# Refining a minibinder against a Chloroflexota thioesterase

A tyrosine stands on an accessible strand of this thioesterase from a Chloroflexota bacterium, offering a partner its backbone, ring and hydroxyl group. All structures and binding outcomes here are computed predictions, not laboratory measurements.

Target sequence: MAKPLDPGMSVEETIETRPGMGVKHVGPVEMLSTPSMIGMMEGVCLKVLQQSLEGSITSVGYHVDVKHLAPHPVGKPVRVKSTFVNSDGRRYTFQVQAYSGEVKIGEGTHTRVAVDPSKFRQRPPGS

Starting binder sequence: GEDDNALFTVTIYFPINLDELKDFYEEDGLSPDHAYYFYMEVTDKNGNTKEFYSGSDDEEEAEKMIKLYWKFFKNFI

Backbone model:
């Protein structure tokens, strides 16, 4: 049985960064790319929401609105915080932040939609 | 402010089953006319904005286009 999410509930995850997650056109050190930061934010939100959904129900990303505020060298960990804001029963909105040490490197919102995989016509059968 | 100094500001709408999300897209001011819809807007610190949009009724085509835009996105920001 799924647990309801309480507004303000948050999870923080420390995520390692690896070569290929950044760009090098701004200097000799690979710096974390905006898409990689967003992917980490989405991943933490997915984990939070999945804990509250019933076993057969999953979620898909619907919307992201984020700012990439500061650079982060690839090879160092990023801390990502996801805070549940609210839901209308179909979509779930999260506040997200990412940190390089004490420096906030990104922040914004992410919305996910709970879906029944059996009714998700875009997916191949039996996957 | 901190928002004025962002390296990039990014907005994305993801392509999931459009029939289940059509009311959300319309509520958010979008008018997708295909089963699969992708929108991405990137604004840099100077206020220059680049938009990426794709719509398709074929899931495989839509996925290819999203992967191409995502790959392009990764190489520039």
């Amino acid at each position: 049985m799924a647990k309801p999410l309480d507004p303000g509930m948050s999870v923080e995850e420390t995520i390692e960064t690896r070569p290929g997650m950044g760009v090098k056109h701004v200097g000799p050190v690979e710096m974390l790319s905006t898409p990689s930061m967003i992917g980490m934010m989405e991943g933490v939100c997915l984990k939070v929401l999945q804990q509250s959904l019933e076993g057969s129900i999953t979620s898909v990303g619907y919307h992201v609105d984020v700012k990439h505020l500061a650079p982060h060298p690839v090879g160092k960990p990023v801390r990502v915080k996801s805070t549940f804001v609210n839901s209308d029963g179909r979509r779930y909105t999260f506040q997200v932040q990412a940190y390089s040490g004490e420096v906030k490197i990104g922040e914004g919102t992410h919305t996910r939609v709970a879906v029944d995989p059996s009714k998700f016509r875009q997916r191949p059968p039996g996957s | 402010g901190e928002d004025d100094n962002a390296l990039f500001t990014v907005t994305i709408y993801f392509p999931i089953n459009l029939d289940e999300l059509k009311d959300f897209y319309e509520e958010d001011g979008l008018s997708p006319d295909h089963a699969y819809y992708f929108y991405m807007e990137v604004t840099d610190k100077n206020g220059n904005t680049k938009e990426f949009y794709s719509g398709s009724d074929d899931e495989e085509e839509a996925e290819k286009m999203i992967k191409l835009y995502w790959k392009f996105f990764k190489n520039f920001i």

That tyrosine is the target's Tyr62. The 77-residue binder pairs its first strand with the target's backbone from there to His68. Its first helix lies against target Tyr62, Arg90 and Arg91, and its second covers target Pro35 and Ile38. Each trial is compared with the parent sequence, the best design so far, and changes carry forward only when they improve on it.

1. Should the binder carry asparagine 75 to threonine, its predicted affinity holds about steady. In the second helix, a glancing contact with target His25 becomes a hydrogen bond involving the backbone, without evident benefit.

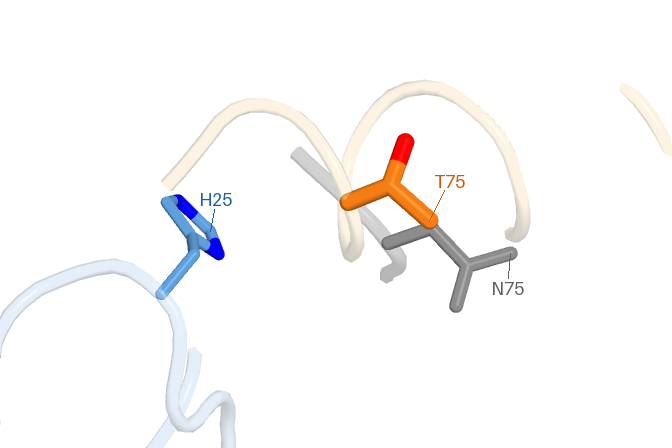
Asparagine 75 to threonine near target His25, with the old side chain gray, the new one orange and the target blue. Throughout, dashed lines are the polar contacts of just the one model drawn; the discussion ignores those that don't recur across predictions.

2. When aspartate 3 to glutamate is introduced, the modelled complex is tighter. This loop residue still rests against target Lys67 but no longer sits near target Glu107. The longer side chain probably eases repulsion between the negative charges. Glu3 joins the parent sequence.

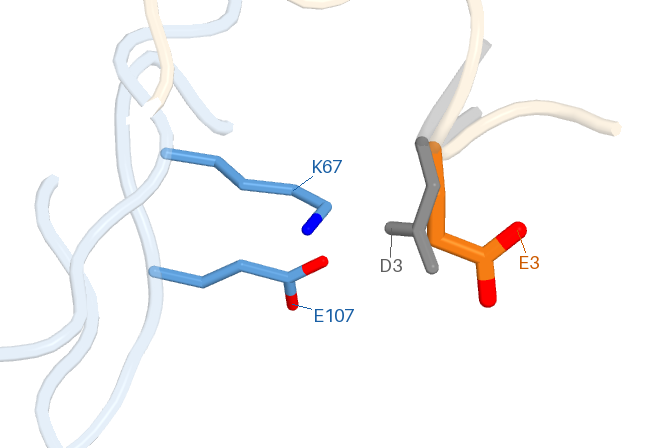
Aspartate 3 to glutamate, with target Lys67 and Glu107.

3. Introducing valine 10 to threonine, isoleucine 16 to glutamine and leucine 18 to glutamine sharply lowers predicted affinity. In the parent sequence, Val10 meets target Ile38, Ile16 meets target Val60, Tyr62 and Val113, and Leu18 meets target Lys119 and Phe120. The variant cannot be placed reliably on the target. Making these hydrophobic contacts polar is a plausible cause, though no single change is isolated.

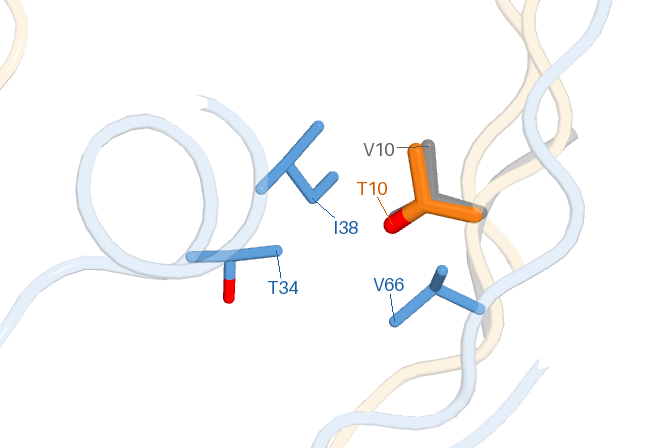
Valine 10 to threonine, with target Thr34, Ile38 and Val66.

4. If isoleucine 12 to tryptophan, phenylalanine 24 to tyrosine and glutamate 27 to tyrosine are introduced, the computed verdict is severe impairment. Trp12 keeps its backbone bond to target Val64 but leans on target Ile38, while Tyr27 trades a salt bridge with target Arg91 for packing. Binder Ile16 also leaves target Val60 and Tyr62. Tyr24 preserves the old contacts, so bulk in the strand and the lost charge pair are the likelier causes.

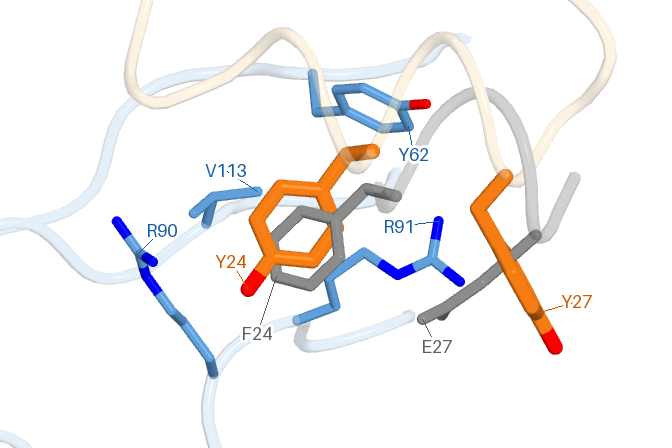
Phenylalanine 24 and glutamate 27 to tyrosine, with target Tyr62, Arg90 and Arg91.

5. Within the binder, changing alanine 6 to tyrosine, valine 10 to serine and glutamate 20 to proline greatly decreases expected affinity. Ala6 and Val10 normally touch target Lys67 and Ile38 respectively, but now no dependable bound arrangement emerges. Serine may suit the hydrophobic contact poorly, and proline may distort the first helix.

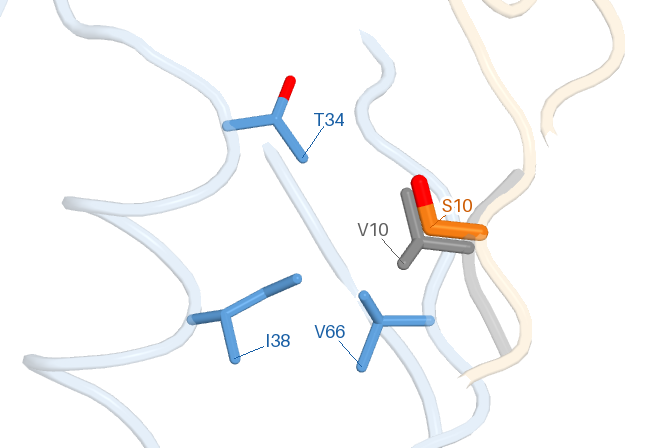
Valine 10 to serine, with target Thr34, Ile38 and Val66.

6. Should the binder carry phenylalanine 24 to tyrosine, isoleucine 66 to phenylalanine and phenylalanine 76 to asparagine, its predicted affinity rises. Tyr24 stays against target Tyr62, Arg90 and Arg91, polar neighbours that may suit its hydroxyl, but leaves Val113. Position 66 makes no lasting target contact, and position 76 remains peripheral. Binder Glu20 gains a salt bridge with target Arg90. The credit cannot be divided, and all three changes carry forward.

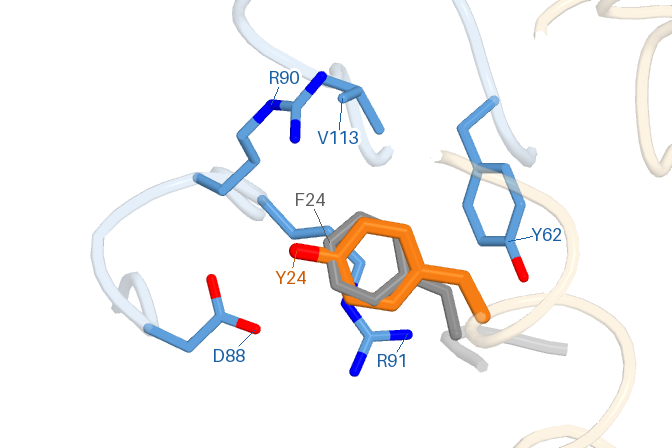
Phenylalanine 24 to tyrosine, with target Tyr62, Asp88, Arg90 and Arg91.

7. When glutamate 2 to lysine, tyrosine 13 to lysine and lysine 74 to arginine are introduced, the modelled complex is much weaker. Lys2 has no stable target partner, and Arg74 retains the contact with target Pro35. In the strand, Lys13 keeps target His63 but loses Tyr62, and binder Phe14 and Tyr24 also shed contacts. The ring at position 13 may therefore support this whole cluster.

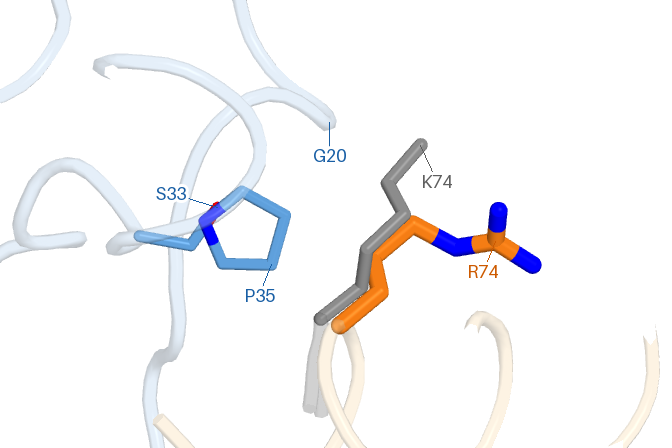
Lysine 74 to arginine, with target Gly20, Ser33 and Pro35.

8. Introducing alanine 6 to glycine, leucine 7 to isoleucine and aspartate 19 to glutamate lowers predicted affinity. Leu7 lies along target His68 through Pro71, whereas Ile7 keeps only target Leu69 and loses the backbone bond to His68. Gly6 gives up target Lys67, and position 19 stays off the interface. Altered branching and a more flexible loop may loosen this end of the strand.

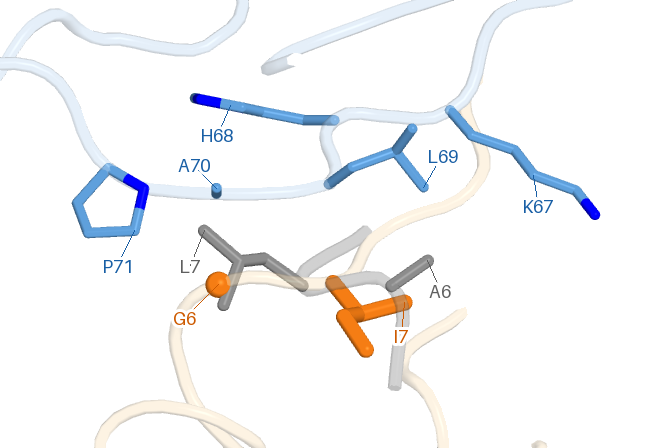
Leucine 7 to isoleucine and alanine 6 to glycine, with target Lys67 through Pro71.

9. If phenylalanine 14 to alanine is introduced, binding is predicted to suffer. This loop residue keeps its backbone bond and packing with target Tyr62 but loses Glu42, Gly61, His63 and Val64. Because the change stands alone, it points to the value of the ring, which new contacts with the target's tail do not replace.

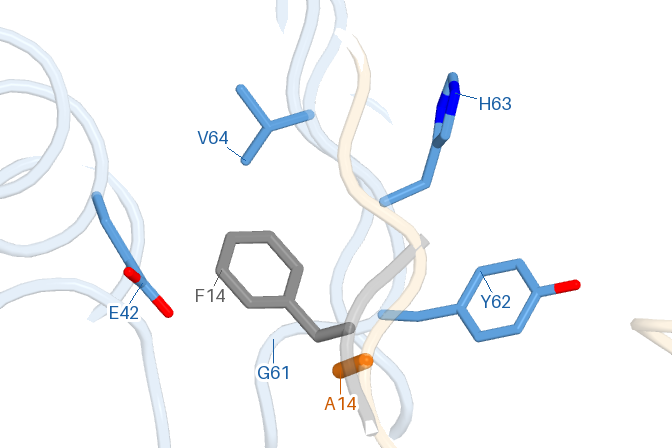
Phenylalanine 14 to alanine, with target Glu42 and Gly61 through Val64.

10. Within the binder, changing valine 10 to alanine, leucine 21 to valine and phenylalanine 73 to valine scarcely alters expected affinity. Their respective contacts with target Ile38, Val113 and Pro35 fade, although Ala10 keeps its backbone bond to target Val66. Tolerance of alanine suggests that any harm from threonine or serine here reflects polarity more than size. The parent sequence stands.

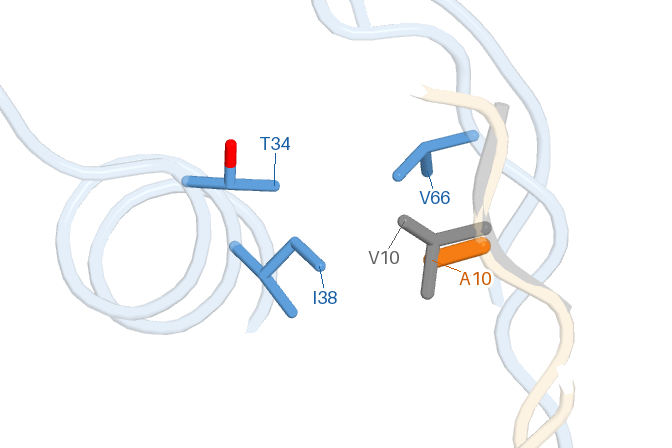
Valine 10 to alanine, with target Thr34, Ile38 and Val66.

11. Should the binder carry asparagine 5 to valine, leucine 7 to threonine and threonine 11 to valine, its predicted affinity falls steeply. Position 5 still only brushes target Leu69, and Val11 settles against target Asp65. Thr7 keeps the backbone bond but loses all packing along target His68 through Pro71, again suggesting that leucine's reach matters.

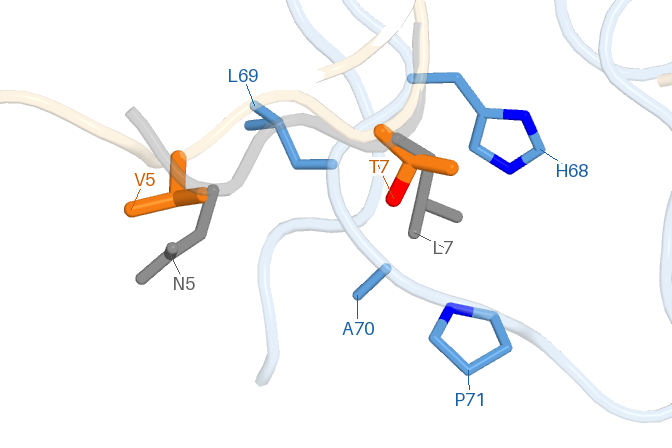
Leucine 7 to threonine and asparagine 5 to valine, with target His68 through Pro71.

12. When asparagine 17 to glutamine is introduced, the modelled complex is about as tight as before. The longer loop side chain reaches target Phe120 more fully, and binder Glu59 forms a salt bridge with target Arg121. These contacts with the target's tail apparently add little.

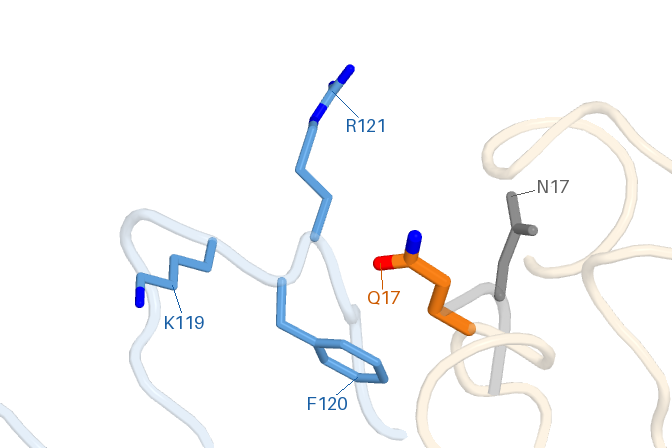
Asparagine 17 to glutamine, with target Lys119, Phe120 and Arg121.

13. Introducing phenylalanine 14 to tyrosine, leucine 18 to alanine and asparagine 75 to lysine raises predicted affinity. Tyr14 preserves the ring's contacts and adds a hydrogen bond to target Glu42, whose carboxylate is a natural partner for a hydroxyl. This is the likeliest source of the gain, since position 18 has no lasting target contact before or after and position 75 remains marginal. All three changes enter the parent sequence.

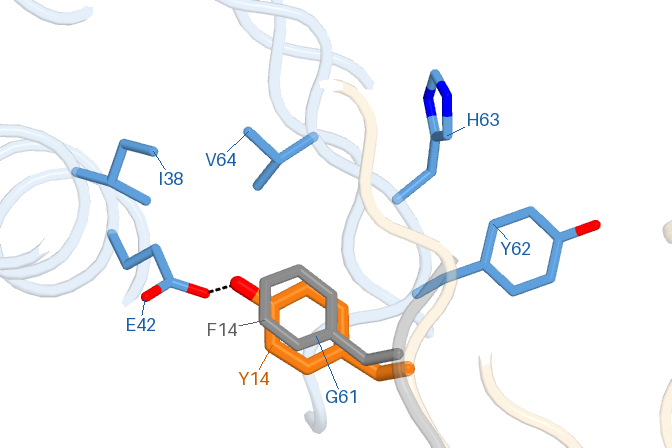
Phenylalanine 14 to tyrosine, with target Ile38, Glu42 and Gly61 through Val64.

14. If phenylalanine 8 to tyrosine, aspartate 19 to tyrosine and leucine 21 to aspartate are introduced, the computed verdict is impairment. Tyr8 keeps the backbone bond to target His68, and position 19 remains unengaged. In the first helix, Asp21 exchanges packing against target Val113 for a salt bridge with Arg90. Since valine is tolerated here, placing a charge beside a hydrophobic surface may cost more than the bridge returns.

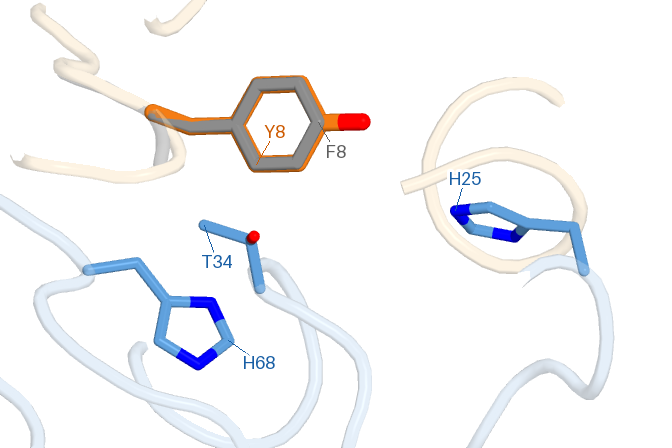
Phenylalanine 8 to tyrosine, with target His25, Thr34 and His68.

15. Within the binder, changing tyrosine 14 to leucine, tryptophan 70 to arginine and lysine 75 to arginine greatly decreases expected affinity. Leu14 retains only the backbone bond to target Tyr62, Arg70 abandons target Pro35 and Ile38, and Arg75 merely grazes target Glu42. Removing both aromatic surfaces probably explains the loss.

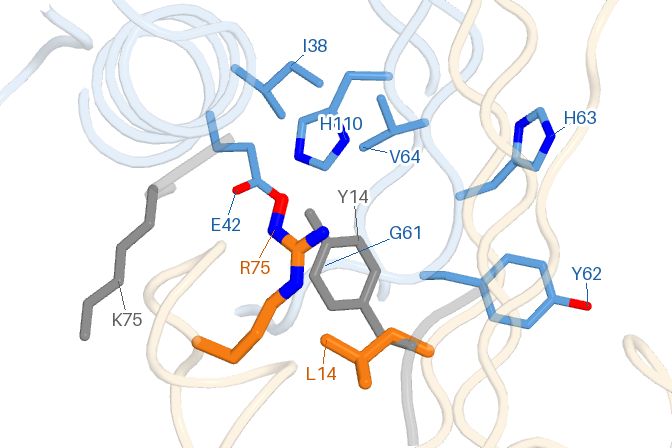
Tyrosine 14 to leucine and lysine 75 to arginine, with target Ile38, Glu42 and Tyr62.

16. Should the binder carry alanine 6 to arginine, isoleucine 16 to threonine and lysine 75 to arginine, its predicted affinity falls. Arg6 swaps packing against target Lys67 for a backbone bond to Leu69, while position 75 stays peripheral. Thr16 withdraws from target Val60 and Tyr62, and binder Tyr24 loses its hydrogen bond to target Asp88. As with glutamine earlier, polarity at position 16 may be responsible.

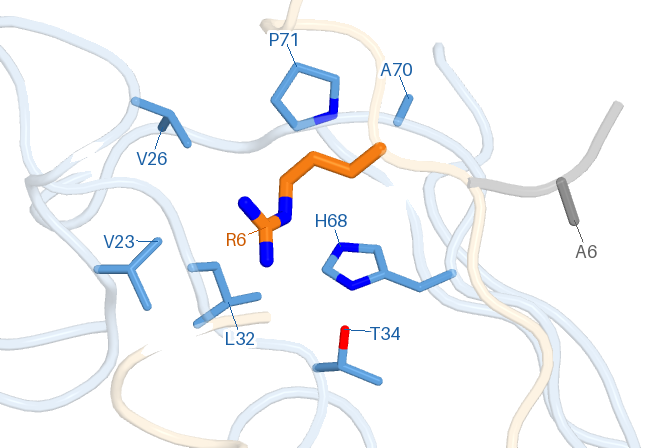
Alanine 6 to arginine, with the old binder laid onto the new pose, near target His68, Ala70 and Pro71.

The best design comes from trial 13, incorporates the changes from trials 2 and 6, and is predicted to bind far better than the starting binder.

Final binder sequence: GEEDNALFTVTIYYPINADELKDYYEEDGLSPDHAYYFYMEVTDKNGNTKEFYSGSDDEEEAEKMFKLYWKFFKKNI

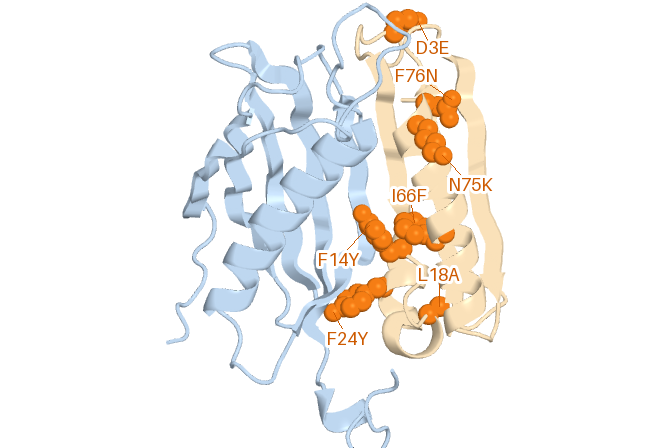
The final complex, with the target pale blue, the binder pale orange and side chains that differ from the start as orange spheres.

Against this target, the predictions favor a binder that pairs its backbone with target Tyr62 through His68 and surrounds Tyr62 with aromatic rings. Binder Tyr14 has the clearest support, combining broad packing with a hydrogen bond to target Glu42. Evidence for the other main contacts comes from grouped changes: Tyr13 and Tyr24 beside target Tyr62, Leu7 along target His68 through Pro71, hydrophobic Ile16 near target Val60, and Trp70 over target Pro35 and Ile38.

The predictions also favor glutamate at binder position 27, facing target Arg91, and at position 3, clear of target Glu107. Binder positions 10 and 21 can shrink if they stay nonpolar. The changes to avoid appear to be polar residues at binder positions 10, 16 and 21, beta-branched residues at 7, great bulk at 12, and loss of the rings at 13, 14 and 70.